# Fitting a minibinder to a bacterial PIN domain

The site on this bacterial PIN domain-containing protein posed a mixed chemical problem. Its helices displayed aliphatic and aromatic side chains, which are favorably shielded from water, beside aspartates and glutamates, which are costly to bury without a polar partner. A 64-residue minibinder had to accommodate both, using two helices and adjoining loops.

Target sequence: MKIEDYLIQGKKLFLDTAPVIYYVENNPQYQSLVNYVFENLDSGLLSAVTSPITLSECLVYPYRLGLTELKEDFIDLIVSGVNVEFIQIDELIAKQASQLRAKYNLALLDSLQISVAIVAKCDVFLTNDIQLKRVTELPILVLSDFLAGGKNG

Starting binder sequence: MRLSKKQRRSRRLKRRSEERSPLARFVISFILFRKKHGPGVEAEFKEWYRKNYGDSDFDDLDLE

Co-folded model of the target and the binder:
Amino acid sequence: MKIEDYLIQGKKLFLDTAPVIYYVENNPQYQSLVNYVFENLDSGLLSAVTSPITLSECLVYPYRLGLTELKEDFIDLIVSGVNVEFIQIDELIAKQASQLRAKYNLALLDSLQISVAIVAKCDVFLTNDIQLKRVTELPILVLSDFLAGGKNG
Amino acid sequence: MRLSKKQRRSRRLKRRSEERSPLARFVISFILFRKKHGPGVEAEFKEWYRKNYGDSDFDDLDLE
């Protein structure tokens, strides 16, 4: 199946770090997939959720190396993006992340990301980490599954 | 056609993405590599980057 079959009008998706990175870098392998996502955020066909975790992960090296334009691009997309909701991490999200981590033995940051997506009522979780597929609380879409010549065909 | 403030930012970001410098692309690639493999992987990243994208001008750059 194509990613378009899962990301239909009105869907709200959680953006993990990889989709954001691939879009900002114009990644040659993933650009078609992430361009579809962000073009449809611009048009309003889709909406998205991001978290402070994605922001922190993306900004470390732009700050370290003084890459101000890159830093601004990440902030503009993650915090202020068109039809993007930037969700703070609170006590409810933290407690639920601990439950997810206990249940699935996830990395802490992954459990927090999934917890944000659940509390924000996202329809899908968009990532490139296949290890997250064991989570059953919401559909996990892994970008590599949708590459041309991929097994998810 | 009048664009919203957010739409102007989105267009600017798209143009910047298409014109991303080699340095910026190198740094952005490291973000995901380090996330996947943990700290202390700069040498491994530089070898991986060379194998996937060819030689870079940044072998002497300190990322960490």

Every structure and outcome here was computed, and none was measured. Each variant was made from the current lead and compared with it, beginning with the starting design.

## Variant 1: L13I

Binder L13, in helix 1, rested against target Y23, D73 and L77. The prediction for L13I was a better binder, and this variant became the current lead.

Isoleucine kept target D73 and L77 but lost Y23. Elsewhere, binder R20 reached target L70, while helix 2 gave up some contacts. The branched side chain may have fitted better, although the contacts did not clearly explain the gain.

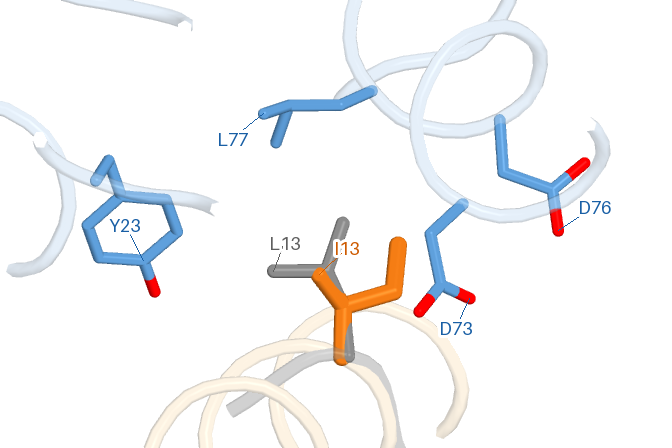
L13I beside target Y23, D73, D76 and L77, with the old side chain in gray, the new one in orange and target residues in blue. In every panel, a dashed line is a polar contact in that particular model; a bond that most other predictions lack is treated as absent in the text.

## Variant 2: L32S

In helix 2, binder L32 lay against target T17, A18, I21 and Y22. Given L32S, the variant was expected to fall far short of the current lead in binding the target.

Of those partners, serine retained only I21. A small hydroxyl side chain probably could not cover this largely nonpolar patch as leucine had, and leucine stayed.

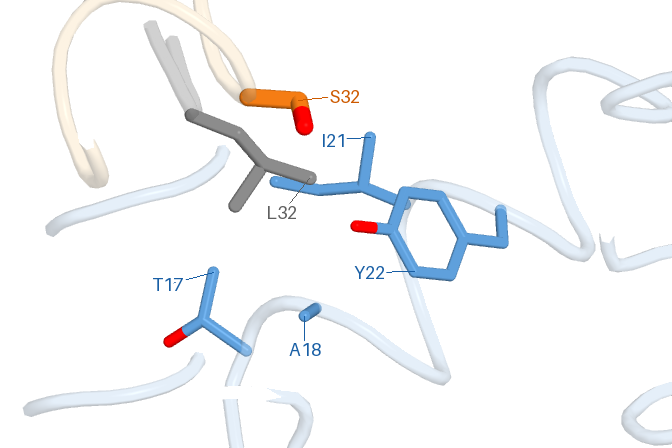
L32S with target T17, A18, I21 and Y22.

## Variant 3: Q7I

Binder Q7, in helix 1, hydrogen-bonded to the backbone of target D42 and touched target V82. It seemed that Q7I left predicted affinity about where it was, and the mutation was not kept.

Isoleucine preserved the V82 contact without the hydrogen bond. That bond may have been worth little, as is common where water can take its place.

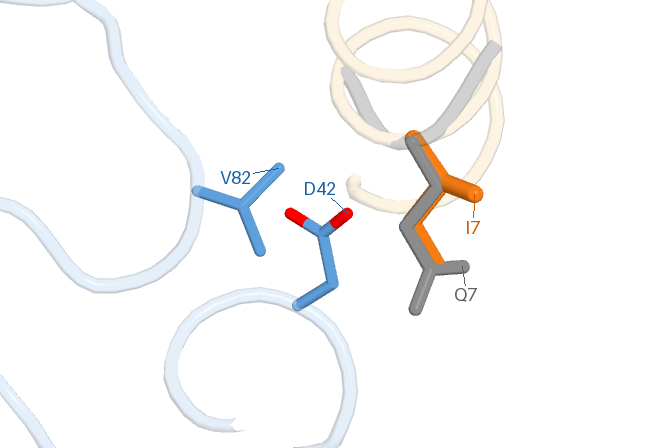
Q7I near target D42 and V82.

## Variant 4: I28M

Binder I28, in helix 2, sat among target I21, E25, L70 and F74. I28M was modelled as a probable improvement in binding and joined L13I in the current lead.

Methionine kept those neighbors and also reached target V24, although binder S29 lost its hydrogen bond to target E25. The longer, more flexible chain probably filled this mostly hydrophobic pocket more completely.

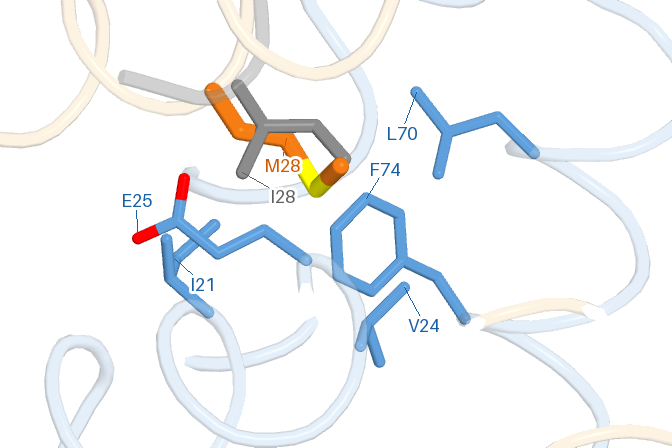
I28M among target I21, V24, E25, L70 and F74.

## Variant 5: R16K

From helix 1, binder R16 formed salt bridges with target E69 and D73 and lay along E69. With R16K, the variant was expected to bind less well than the current lead, so arginine was retained.

Lysine made the same contacts, which left the decline unexplained. Keeping a charge and its partners did not guarantee an equivalent prediction.

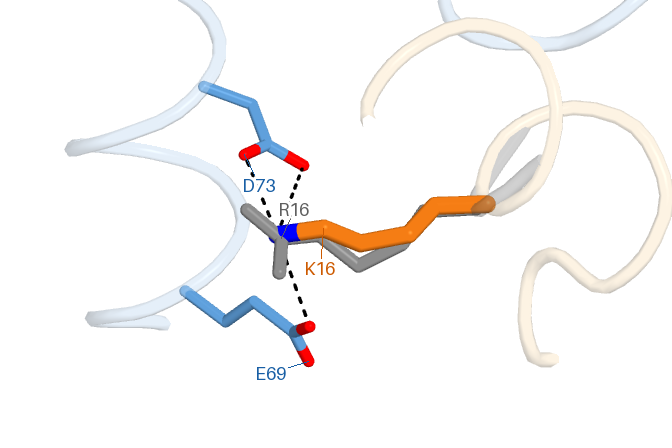
R16K facing target E69 and D73.

## Variant 6: S17A

Binder S17, in helix 1, touched target V24 in the current lead. S17A appeared to leave computed affinity essentially unchanged and was not carried forward.

Alanine still touched V24. Binder R20 gained a salt bridge to target E69, while binder K14 lost contact with target Y23 and N35. The serine hydroxyl was apparently dispensable.

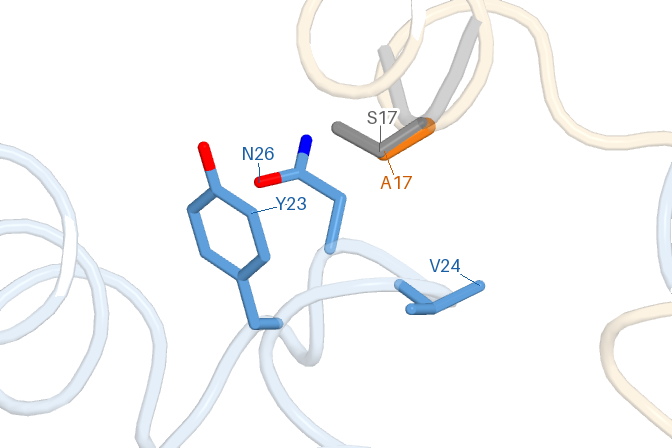
S17A beside target Y23, V24 and N26.

## Variant 7: R25L

Binder R25, in helix 2, donated hydrogen bonds to the backbone of target E25 and N26. The computed verdict on R25L was a stronger binder, making L13I/I28M/R25L the current lead.

Leucine gave up those bonds and settled against target E25, while binder V27 lost touch with target L65. Arginine's bonds may not have repaid the cost of immobilizing and partly dehydrating a long, charged chain. Leucine, which also favors helices, could offer contact more cheaply.

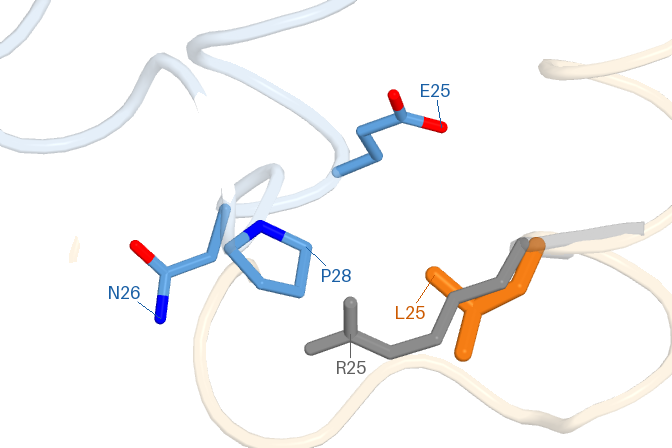
R25L with target E25, N26 and P28.

## Variant 8: S17F

S17F placed an aromatic ring where the binder's serine had met target V24. Given this mutation, predicted binding fell far below that of the current lead, and serine stayed.

Phenylalanine touched target Y23, V24 and N26, but binder I13 lost target D76, and binder I31 and L63 lost target Y61. The ring probably needed more room than was available and shifted the binder. More local contact did not mean a better overall fit.

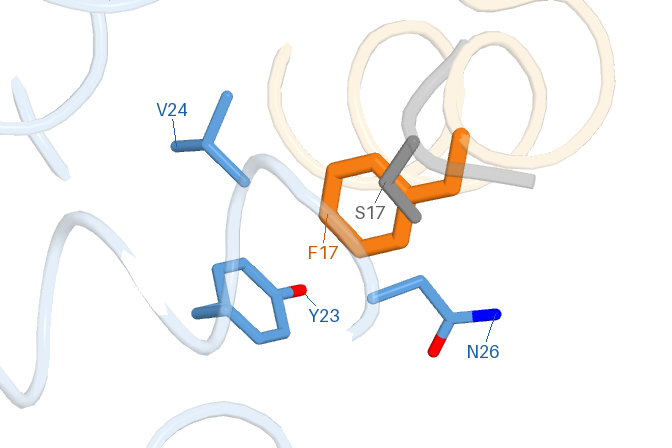
S17F next to target Y23, V24 and N26.

## Variant 9: R20F

Binder R20, in the loop between the helices, hydrogen-bonded to the backbone of target V24 and formed a salt bridge with target D73. R20F seemed to leave modelled affinity much lower and was set aside.

Phenylalanine lay against target V24 and L70 but could make neither polar interaction. Nonpolar contact was apparently a poor exchange for satisfying a backbone carbonyl and a carboxylate together.

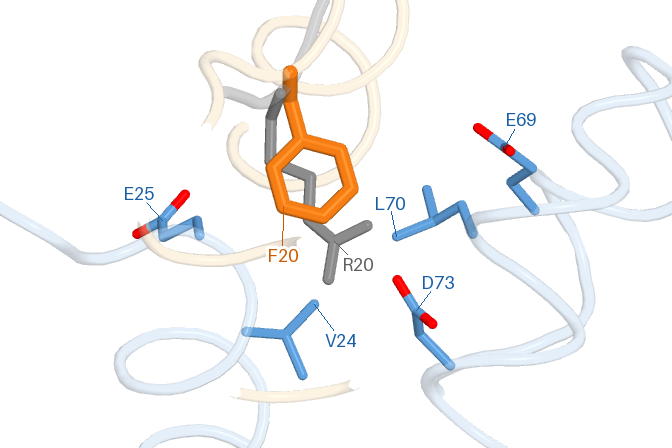
R20F among target V24, E25, E69, L70 and D73.

## Variant 10: A24I

Binder A24, in helix 2, only grazed target L67 and L70. The prediction for A24I was a much weaker binder, so alanine remained.

Isoleucine pressed against target E25 and L70, and the contacts of helix 1 were rearranged. Binder R9 and R11 gained salt bridges, while binder R12 and I13 lost target D76, and binder K14 lost target N26. Alanine's small size may have allowed a close approach that isoleucine obstructed.

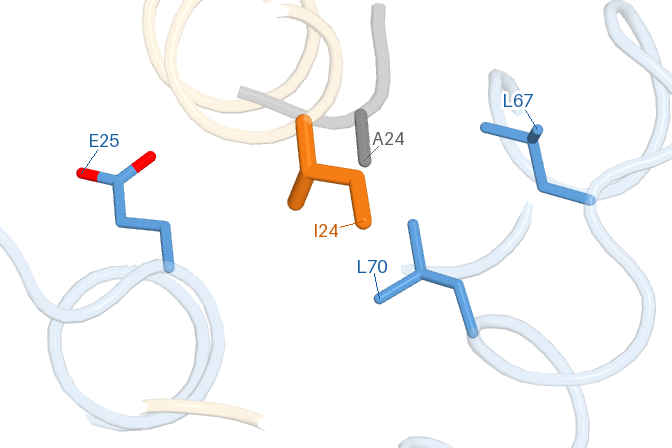
A24I near target E25, L67 and L70.

## Variant 11: S17W

S17W replaced the binder serine adjoining target V24 with tryptophan. With this mutation, the variant was expected to trail the current lead in binding by a wide margin, and it was dropped.

Tryptophan hydrogen-bonded to the backbone of target Y23 and V24 and leaned on Y23 and N26. Binder K14, however, traded its hydrogen bonds to target N26 and N35 for a salt bridge with target E39. As with phenylalanine, bulk probably disturbed the surrounding interface.

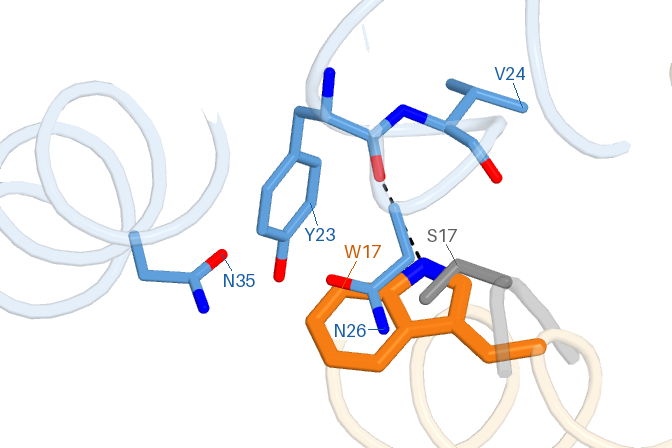
S17W with target Y23, V24, N26 and N35.

## Variant 12: R16N

R16N put a neutral amide in place of the binder arginine paired with target E69 and D73. It appeared to leave predicted affinity about the same, and the current lead stood.

Asparagine touched both acids and hydrogen-bonded to D73, while binder R20 picked up a salt bridge to target E69. These contacts may have compensated. Since lysine had fared worse, positive charge alone did not seem to decide the outcome here.

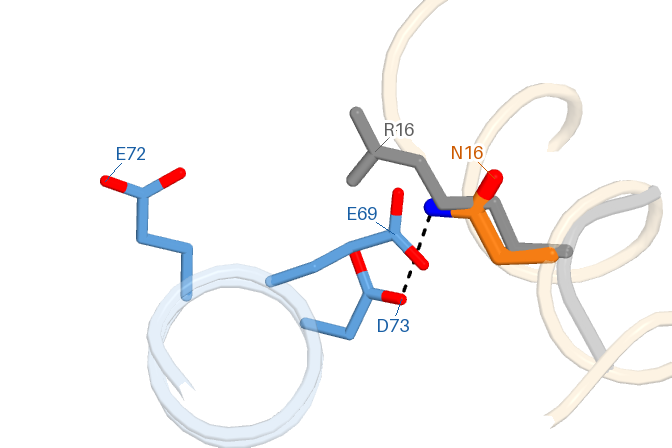
R16N facing target E69, E72 and D73.

## Variant 13: L61V

Binder L61, in the C-terminal loop, rested on target L65. L61V was computed to be a roughly neutral change for binding and was not adopted.

Valine still reached L65, with some reshuffling of other contacts around target Y61. The shorter hydrophobic side chain was apparently sufficient.

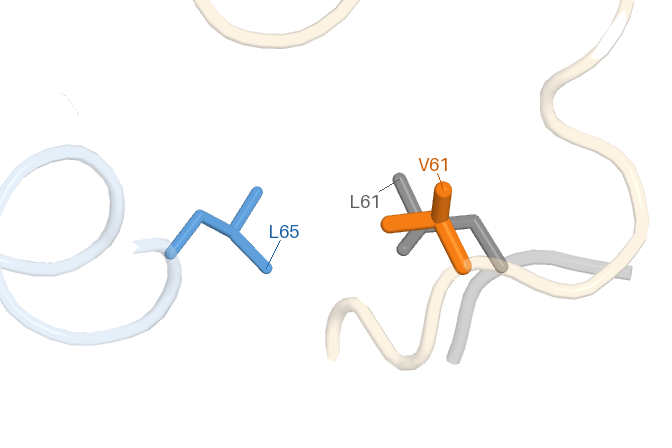
L61V beside target L65.

## Variant 14: S17G

S17G removed the binder side chain that touched target V24. Given this mutation, the variant was expected to fall short of the current lead in affinity, and it was not kept.

Glycine only brushed target V24, E25 and N26, and binder K14 lost its hydrogen bond to N26. Because alanine had been tolerated, the likely cost was the missing beta carbon, which provides contact and helps stabilize a helix.

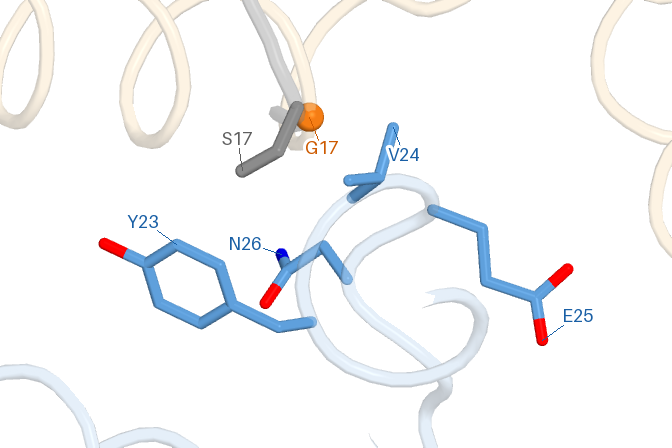
S17G near target Y23, V24, E25 and N26.

## Variant 15: R34M

Binder R34, in helix 2, made only glancing contact with target Y61 in the current lead. R34M seemed to leave modelled affinity where it was, so arginine stayed.

Methionine found no consistent partner, and neighboring binder K35 gained contact with target T17 while losing its salt bridge to target D110. Position 34 probably contributed little with either residue.

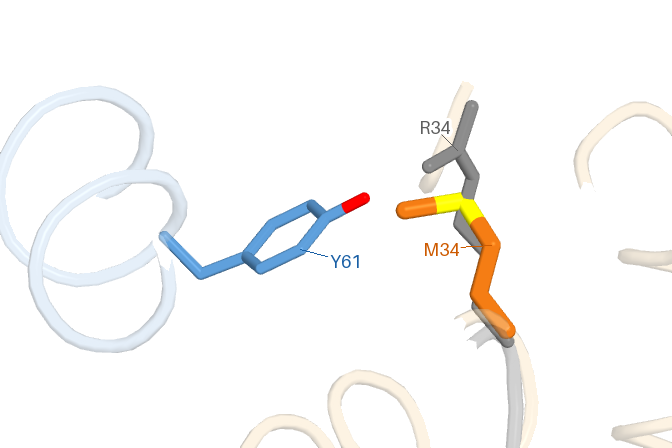
R34M alongside target Y61.

## Variant 16: R20I

R20I introduced a branched aliphatic chain where the binder's loop arginine had linked target D73 and the backbone of target V24. The prediction was a far poorer binder, and the mutation was rejected.

Isoleucine touched only target E25, and binder Q7, I13 and K14 also lost contacts. Together with R20F, this suggested that arginine's reach and polar bonds helped seat the binder.

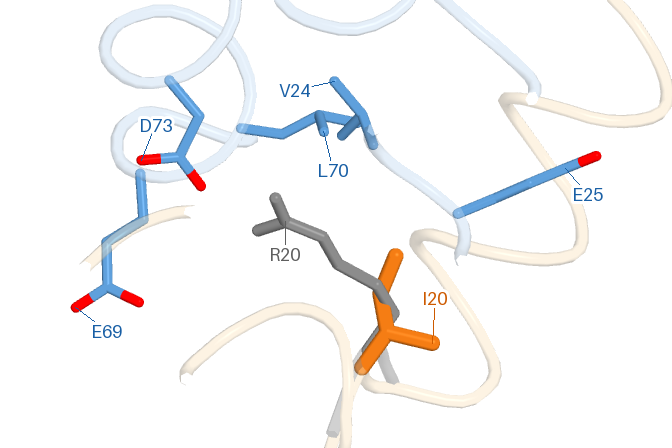
R20I among target V24, E25, E69, L70 and D73.

## The resulting design: L13I/I28M/R25L

The best design overall was variant 7, carrying L13I/I28M/R25L. It was predicted to bind far better than the start, and its interface was modelled with confidence.

Final binder sequence: MRLSKKQRRSRRIKRRSEERSPLALFVMSFILFRKKHGPGVEAEFKEWYRKNYGDSDFDDLDLE

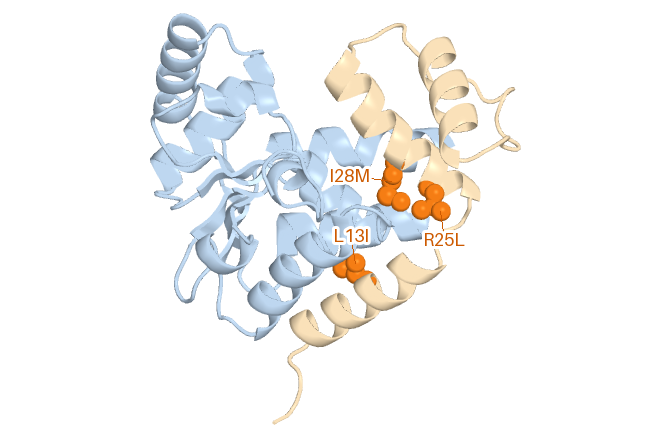
The whole final complex, with the target in pale blue, the binder in pale orange and the L13I/I28M/R25L side chains as orange spheres.

## What this target wants from a binder

The predictions favored hydrophobic coverage from helix 2: methionine at binder position 28 among target I21, V24, L70 and F74, leucine at 32 over target A18, I21 and Y22, and leucine rather than arginine at 25. In helix 1, they preferred isoleucine to leucine at 13. Binder V27, F30 and I31 also met target Y61, and binder K35 paired with target E57 and D110, but these positions were never varied.

The clearest polar preference was arginine at binder position 20, linking target D73 to the backbone of target V24. Binder position 16 accepted arginine or asparagine, while 7, 34 and 61 each tolerated the one replacement tried. Small residues were favored at binder positions 17 (serine or alanine) and 24 (alanine).

The predictions weighed most heavily against aromatic bulk at binder position 17, isoleucine at 24, hydrophobic replacements at 20 and serine at 32. They also disfavored glycine at 17 and lysine at 16.